Designing a minibinder against FlhF

A largely nonpolar patch of helical surface poses a problem of fit: a binder must cover it with side chains that exclude water, while finding partners for the charged groups at its edge. The target here is the flagellar biosynthesis regulator FlhF from Phyllobacteriaceae, and the binder is a helical protein of 93 residues. All structures and binding outcomes below are computed predictions, with no experimental measurement behind them.

Target sequence: MLNFAYLDALEDDQSSARDSERQIYQKALDLINEAECGEASIGARSEAIHFNIRMWSFFMEDLARPDNACAAEFKAGFISVGIFVLKRLQAMRNDPKLDFTAVKEINETILAGLGRENENLS

Starting binder: LRDFLQSPISPEEARRLTDQIIETAQRILRESTDPEERALARRAIRLLRAADPENYNGRLFELAARLLINTDDPDAIKFALRQIGDIAEAALQ

The two are predicted to dock like this:
Amino acid sequence: MLNFAYLDALEDDQSSARDSERQIYQKALDLINEAECGEASIGARSEAIHFNIRMWSFFMEDLARPDNACAAEFKAGFISVGIFVLKRLQAMRNDPKLDFTAVKEINETILAGLGRENENLS
Amino acid sequence: LRDFLQSPISPEEARRLTDQIIETAQRILRESTDPEERALARRAIRLLRAADPENYNGRLFELAARLLINTDDPDAIKFALRQIGDIAEAALQ
Repeated sequence: MLNFAYLDALEDDQSSARDSERQIYQKALDLINEAECGEASIGARSEAIHFNIRMWSFFMEDLARPDNACAAEFKAGFISVGIFVLKRLQAMRNDPKLDFTAVKEINETILAGLGRENENLS
Repeated sequence: LRDFLQSPISPEEARRLTDQIIETAQRILRESTDPEERALARRAIRLLRAADPENYNGRLFELAARLLINTDDPDAIKFALRQIGDIAEAALQ
């Protein structure tokens, strides 16, 4: 049920937007953890893959906008990460032997950066 | 997202991650039979030893380092090594 309109609606407030990014990454990780659980429901893996594809696609489209103020070197590096993640997720659809380890590590590192900081406004 | 991911990591943390990356890359050179993996590992070591950790792109470096250290996936390893080498090369210039 999650879609891009949901993410767009949460961007009305700067503080709410940052909380929404953390919540979305946390949801992506929660779905992965549910899919890896021994009592995973039928379709849990597919749901985790699908949500993570939509999330990464959304953030990469946002980063690619011409009016995005992000430094060019960060843009190129983060886009490379996103391309890797999306290729991995697509491969996982067709190969059940591929697990979430790489995607989870990337998501966890990003989430830790979002939640660690005491919001030193710049 | 952007502000957080562009933040530098401390030079001490960068040095610590660099040591861990070199150790992992040296293990790859001892154990891997994949020529591409080995070539990427050699490149990463060379560039990291030449580069100054104070000049690394902090959060992207941290991301690549943690990926390399914590995964056995050959595609992820090669991606991480490539990113690390590129970051170190940029830091030299």

The binder meets the target mainly through its N-terminal segment and its fourth and fifth helices. Each trial alters the working design, the best version so far, and is judged against it.

Trial 1. Q6M replaces a glutamine in the binder's first helix that touches target Cys70 and Phe74. Once it is introduced, the binder is predicted to be neither tighter nor weaker. Methionine keeps Phe74 but leaves Cys70, so a less polar side chain seems to offer no net gain here. The working design stands.

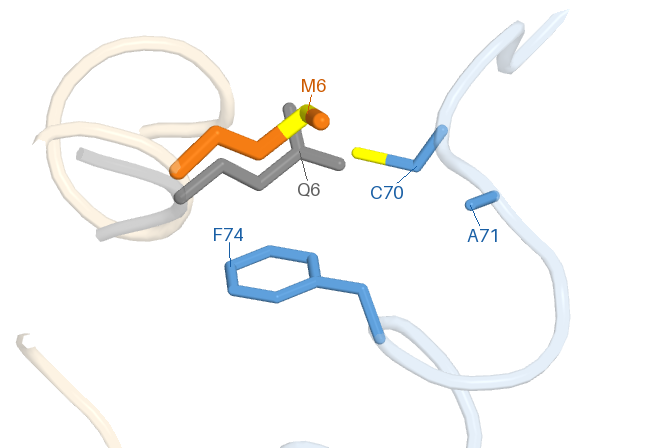
Q6M near target Cys70, Ala71 and Phe74, with the old side chain gray, the new one orange and target residues blue. In every panel, a dashed line is a polar contact in that particular model; the description keeps to bonds found in a majority of the models.

Trial 2. L60Y changes a leucine in the binder's fourth helix that lies against target Phe74 and Gly77. In a word, the prediction is worse. Tyrosine keeps Gly77 and trades Phe74 for Val81, while binder Gln6 loses target Cys70. Glycine leaves only a shallow hollow on a helix, which the ring may fit poorly. Leucine stays.

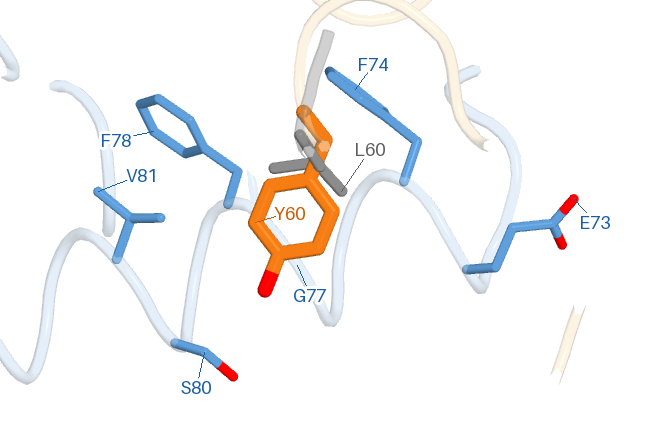
L60Y beside target Phe74, Gly77 and Val81.

Trial 3. N57L alters a binder loop residue with no steady target contact, and L67A shortens a fourth-helix leucine that touches target Ala102 and Ile106. Once both are introduced, the predicted interaction weakens greatly, and the complex can no longer be modelled with confidence. Lost nonpolar contact or a disturbed loop could be responsible. Neither replacement is kept.

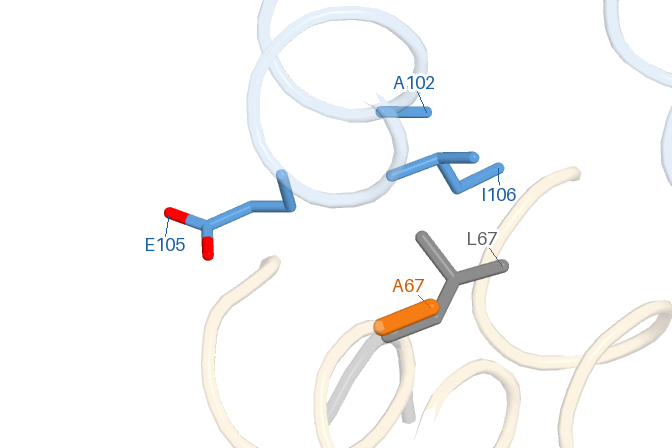
L67A near target Ala102, Glu105 and Ile106.

Trial 4. L60I substitutes an isomer for the binder leucine beside target Phe74 and Gly77. The variant shows better predicted binding. Isoleucine gives up Phe74 and lies across target Gly77, Phe78 and Val81. Tyrosine also reached Val81, so the advantage probably comes from a compact shape, branched near the backbone. L60I enters the working design.

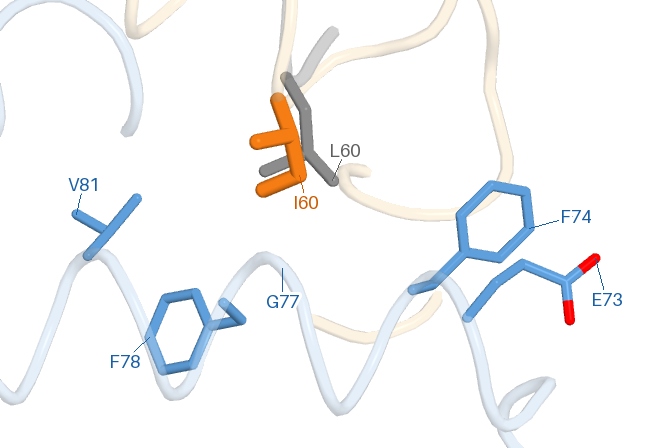
L60I among target Phe74, Gly77, Phe78 and Val81.

Trial 5. F4Y adds a hydroxyl to a first-helix ring resting on target Ile110 and Gly113, and D52R reverses the charge of a binder loop residue with no steady target contact. With these replacements, the design becomes a tighter binder in the model. Tyrosine keeps the same partners, Arg52 finds none, and binder Arg66 regains contact with target Glu105. The contacts do not say which replacement helps, and both are carried forward.

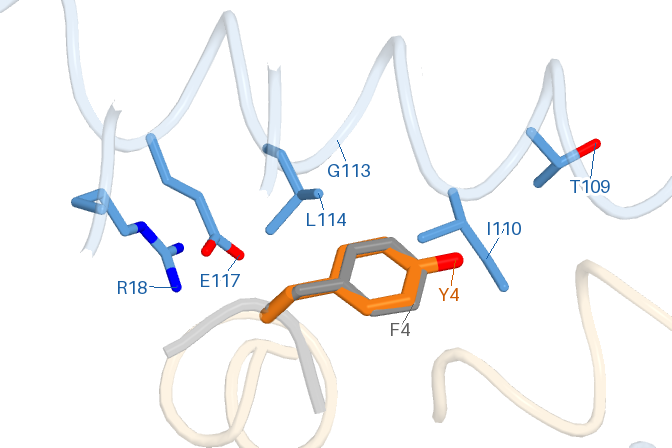
F4Y beside target Ile110, Gly113 and Leu114.

Trial 6. R59E reverses a fourth-helix arginine that sits near the like charge of target Arg116 and forms a salt bridge with target Glu117. The predicted result, in short, is far worse. Glutamate pairs with Arg116, but the Glu117 bridge is gone, and binder Gln6 loses target Cys70 and its hydrogen bond to the backbone of target Ala71. Relieving one repulsion may simply create another, with Glu117. Arginine is retained.

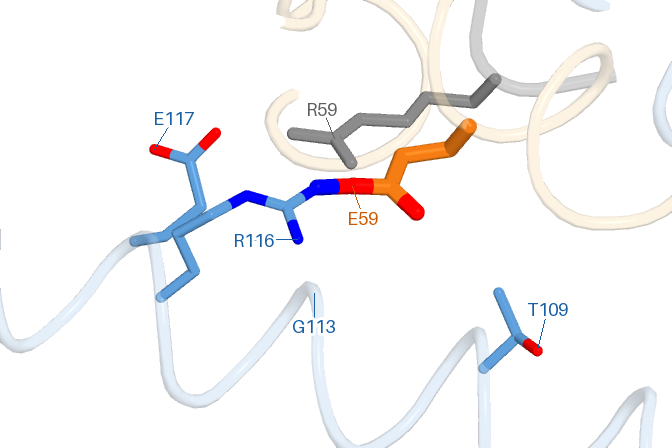
R59E near target Arg116 and Glu117.

Trial 7. L5F enlarges a first-helix leucine that touches target Leu63 and Phe78. Once it is introduced, the modelled interaction weakens. The ring meets target Phe74, Phe78 and Ile110, while binder Gln6 loses its hold on target Cys70, Ala71 and Phe74. Where the ring settles, it may displace its neighbor. The replacement is dropped.

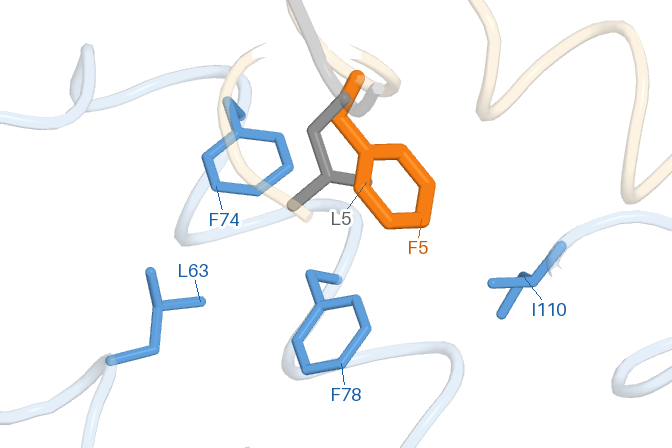
L5F among target Leu63, Phe74, Phe78 and Ile110.

Trial 8. D73W replaces a binder loop aspartate that forms a salt bridge with target Arg88, and F79V shrinks a fifth-helix ring covering target Ser80, Val81 and Phe84. The variant shows far poorer predicted binding, with no reliable placement on the target. Losing either the ion pair or the aromatic cover could account for this. Both are discarded.

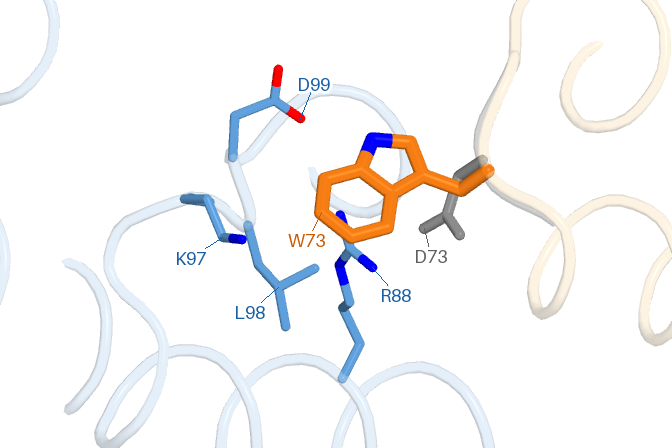
D73W near target Arg88, with the variant laid onto the earlier design's pose.

Trial 9. L63F alters the binder's Leu63, in the fourth helix, which touches target Ile106, Thr109 and Ile110. With it, the design is predicted to become a much weaker binder. The ring reaches target Phe78 and Val81 but leaves Ile106, and binder Leu1 loses target Phe78 and its backbone hydrogen bond to target Glu21. The added bulk probably crowds out the N-terminus. The working design is unchanged.

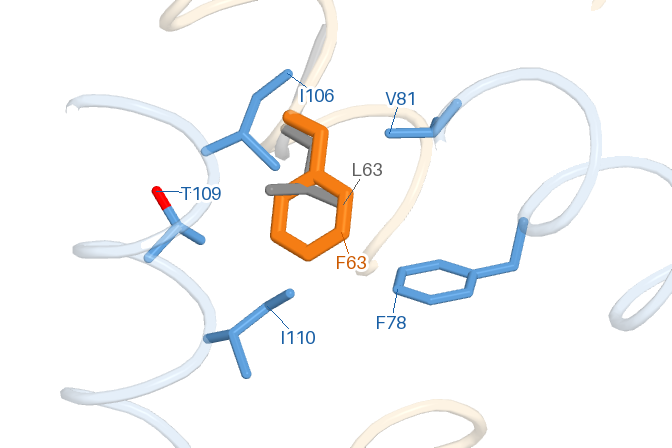
L63F among target Phe78, Val81, Ile106, Thr109 and Ile110.

Trial 10. L5K puts a charge in place of the binder leucine touching target Leu63 and Phe78. The prediction is best summed up as neutral. Lysine lies against target Phe74 instead, and its flexible chain may offer nonpolar contact while keeping the amino group in water. It is not adopted.

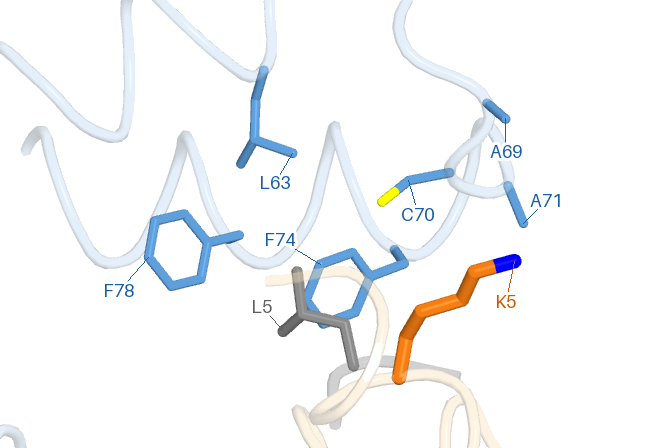
L5K near target Leu63, Phe74 and Phe78.

Trial 11. A76W enlarges a fifth-helix alanine facing target Phe84. Once it is introduced, the predicted interaction weakens sharply. Tryptophan also reaches target Val85, Arg88, Ala102 and Ile106, but binder Ile60 loses target Val81. More contact need not mean a better fit, and the indole may wedge the helices apart. Alanine stays.

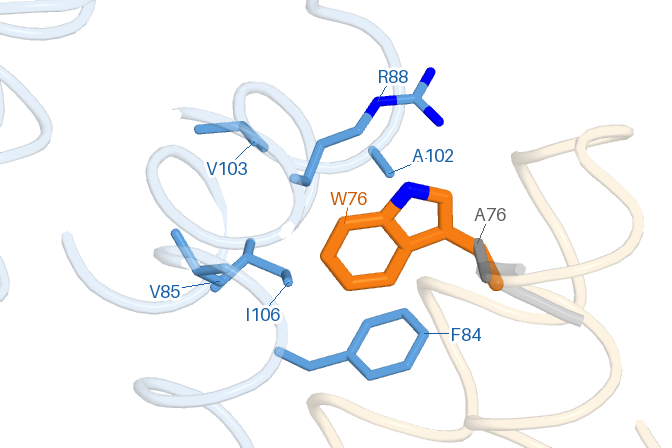
A76W among target Phe84, Val85, Arg88, Ala102 and Ile106.

Trial 12. F79G removes the binder ring that covers target Ser80, Val81 and Phe84. The variant shows much poorer predicted binding. Glycine makes no steady contact, the binder shifts, and its Ile60, Leu63 and Leu67 each lose a target partner. The ring likely anchors the arrangement, though glycine may also destabilize the helix. Phenylalanine is kept.

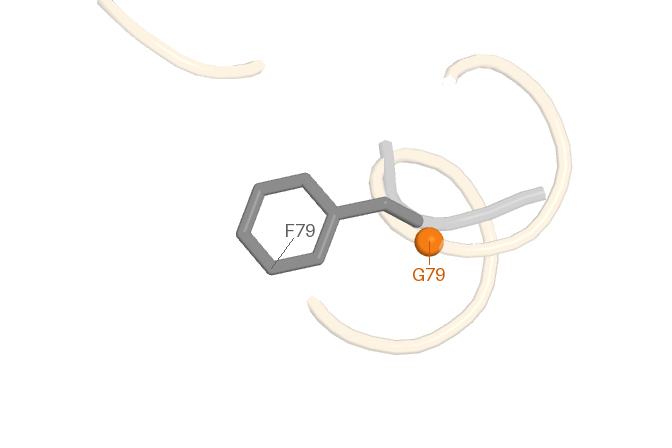
F79G, with the old binder laid onto the new pose and no target residue close enough to be drawn.

Trial 13. Y4H changes the binder ring on target Ile110 and Gly113, and Q83N shortens a fifth-helix glutamine that only grazes target Ser80. Together they make a far weaker binder in the prediction. Histidine moves to target Arg18, Leu114 and Glu117 and hydrogen-bonds to Glu21, while asparagine bonds to Ser80. These bonds may not repay the lost nonpolar cover, although the two replacements cannot be judged separately. Neither is kept.

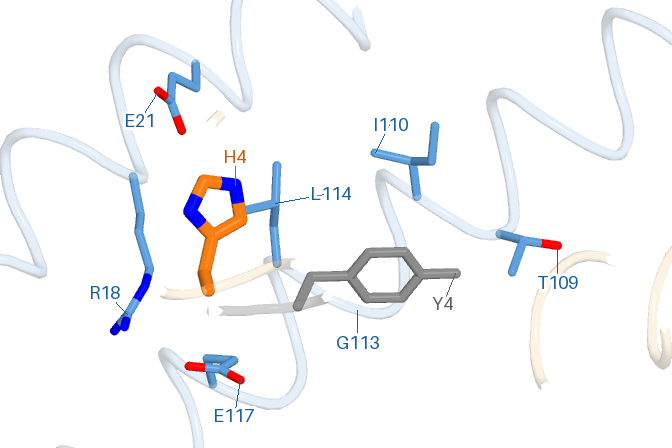
Y4H near target Arg18, Glu21, Ile110, Leu114 and Glu117.

Trial 14. Y4F removes the hydroxyl from the binder ring on target Ile110 and Gly113, and I60M replaces the binder isoleucine on target Gly77 and Val81. In a word, the computed outcome is worse. Phenylalanine keeps the same partners, whereas methionine holds only Gly77. Looser fit at position 60 is plausible, but the missing hydroxyl may also matter. Both are set aside.

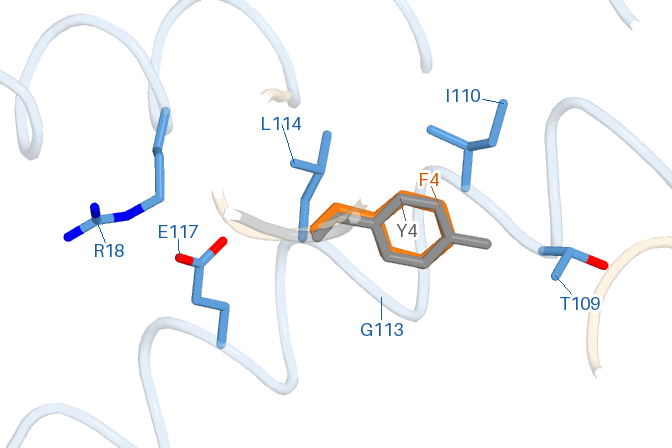
Y4F beside target Ile110 and Gly113.

Trial 15. Y4I replaces the binder tyrosine on target Ile110 and Gly113 with a branched aliphatic residue. Once it is introduced, the modelled interaction weakens greatly. Isoleucine touches Gly113 and Leu114 but leaves Ile110, and binder Gln6, Ile60 and Arg66 all lose contacts. A broad, flat ring probably covers this glycine-bearing surface better. Tyrosine remains.

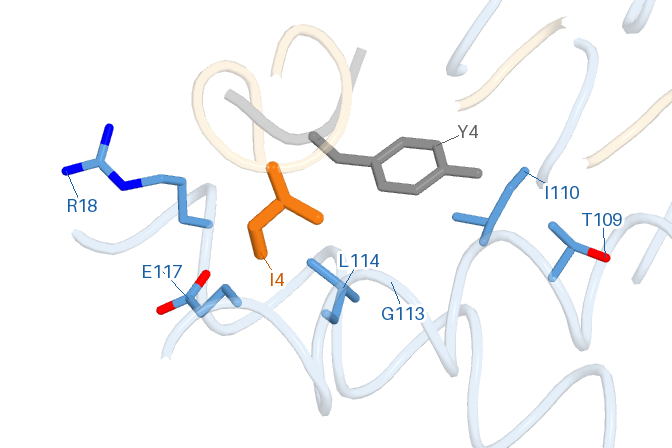
Y4I near target Ile110, Gly113 and Leu114.

Trial 16. Y4I is now paired with L5A, altering the binder residues on target Ile110 and Gly113 and on target Leu63 and Phe78, respectively. The variant shows poorer predicted binding, though the loss is smaller than with Y4I alone. Isoleucine moves to target Phe74 and Leu114, alanine meets Cys70 and Phe74, and binder Gln6 loses its partners. Alanine may give the segment room to resettle. The pair is not adopted.

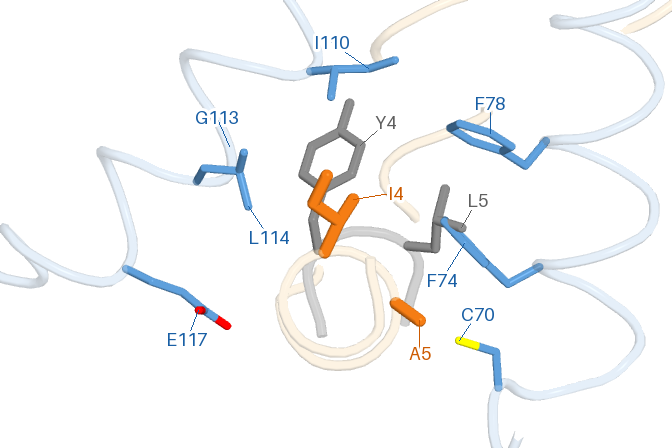
Y4I and L5A near target Cys70, Phe74, Ile110 and Leu114.

Trial 17. L67Y replaces the binder leucine against target Ala102 and Ile106. With it, the design is expected to become a much weaker binder. Tyrosine holds only Ile106, and along the same helix Ile60 loses target Val81 and Arg66 loses target Glu105. The ring seems too large for the space. Leucine stays.

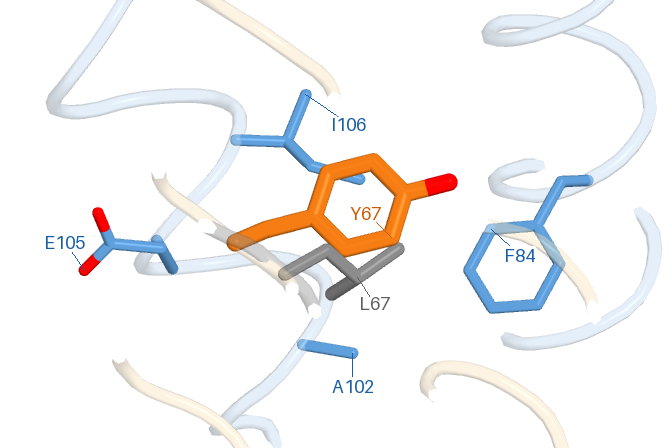
L67Y near target Ala102, Glu105 and Ile106.

Trial 18. L63I rebranches the binder leucine on target Ile106, Thr109 and Ile110. Summed up in a word, the prediction is better. Isoleucine keeps these partners and adds target Val81. Binder Tyr56 now touches target Glu73, and binder Asn57 hydrogen-bonds to its backbone. Unlike phenylalanine, isoleucine appears to span the two target helices without crowding. L63I joins the working design.

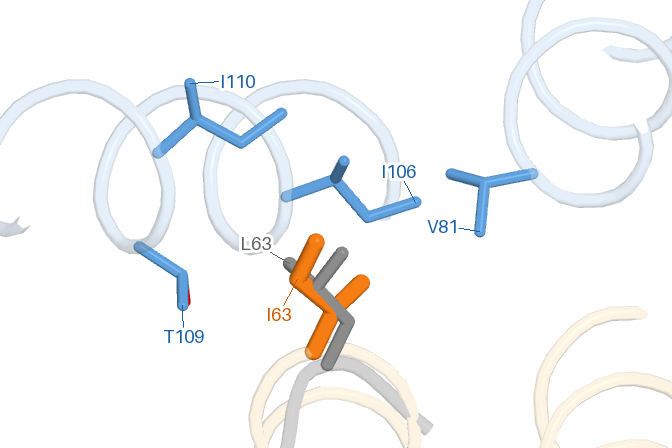
L63I among target Val81, Ile106, Thr109 and Ile110.

Trial 19. L5Y replaces the binder leucine touching target Leu63 and Phe78. Once it is introduced, the predicted interaction persists essentially unaltered. Tyrosine turns toward target Cys70, Ala71 and Phe74, taking over contacts lost by binder Arg2 and Gln6. This looks like an even exchange, and since phenylalanine settled elsewhere, ring size alone cannot explain its penalty. The working design stands.

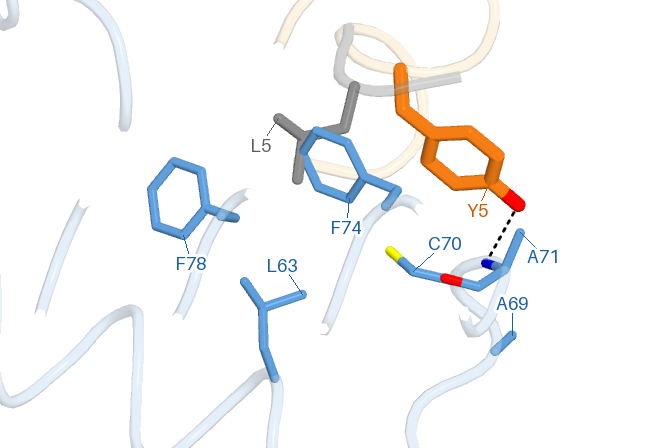
L5Y near target Cys70, Ala71 and Phe74.

The best design overall is that of trial 18, carrying F4Y, D52R, L60I and L63I. It is predicted to bind far better than the starting design, and its interface is modelled with confidence.

Final binder: LRDYLQSPISPEEARRLTDQIIETAQRILRESTDPEERALARRAIRLLRAARPENYNGRIFEIAARLLINTDDPDAIKFALRQIGDIAEAALQ

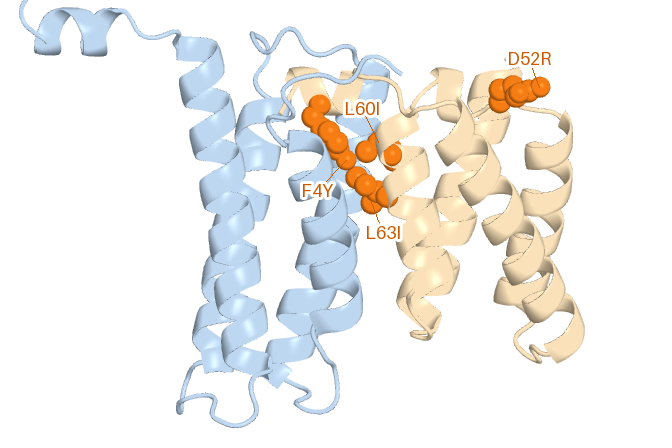
The final complex, with the target pale blue, the binder pale orange and side chains that differ from the start shown as orange spheres.

The predictions favor compact, branched side chains at the center of this site: isoleucine at binder positions 60 and 63, covering target Gly77, Phe78, Val81, Ile106 and Ile110, and leucine at 67 against Ala102 and Ile106. They favor aromatic rings on the flanks, with binder Tyr4 over target Ile110 and Gly113 and binder Phe79 over Ser80, Val81 and Phe84, next to a small residue at binder position 76. Position 5 is more tolerant, accepting lysine or tyrosine, though not phenylalanine.

At the rim, the predictions favor keeping binder Arg59 near target Glu117. The best design also retains the polar links from binder Asp73 to target Arg88 and from binder Asn70 to target Glu105, though neither was tested alone. The changes to avoid, on these predictions, are large rings at binder positions 60, 63, 67 and 76, loss of the ring at 4 or 79, and charge reversal at 59.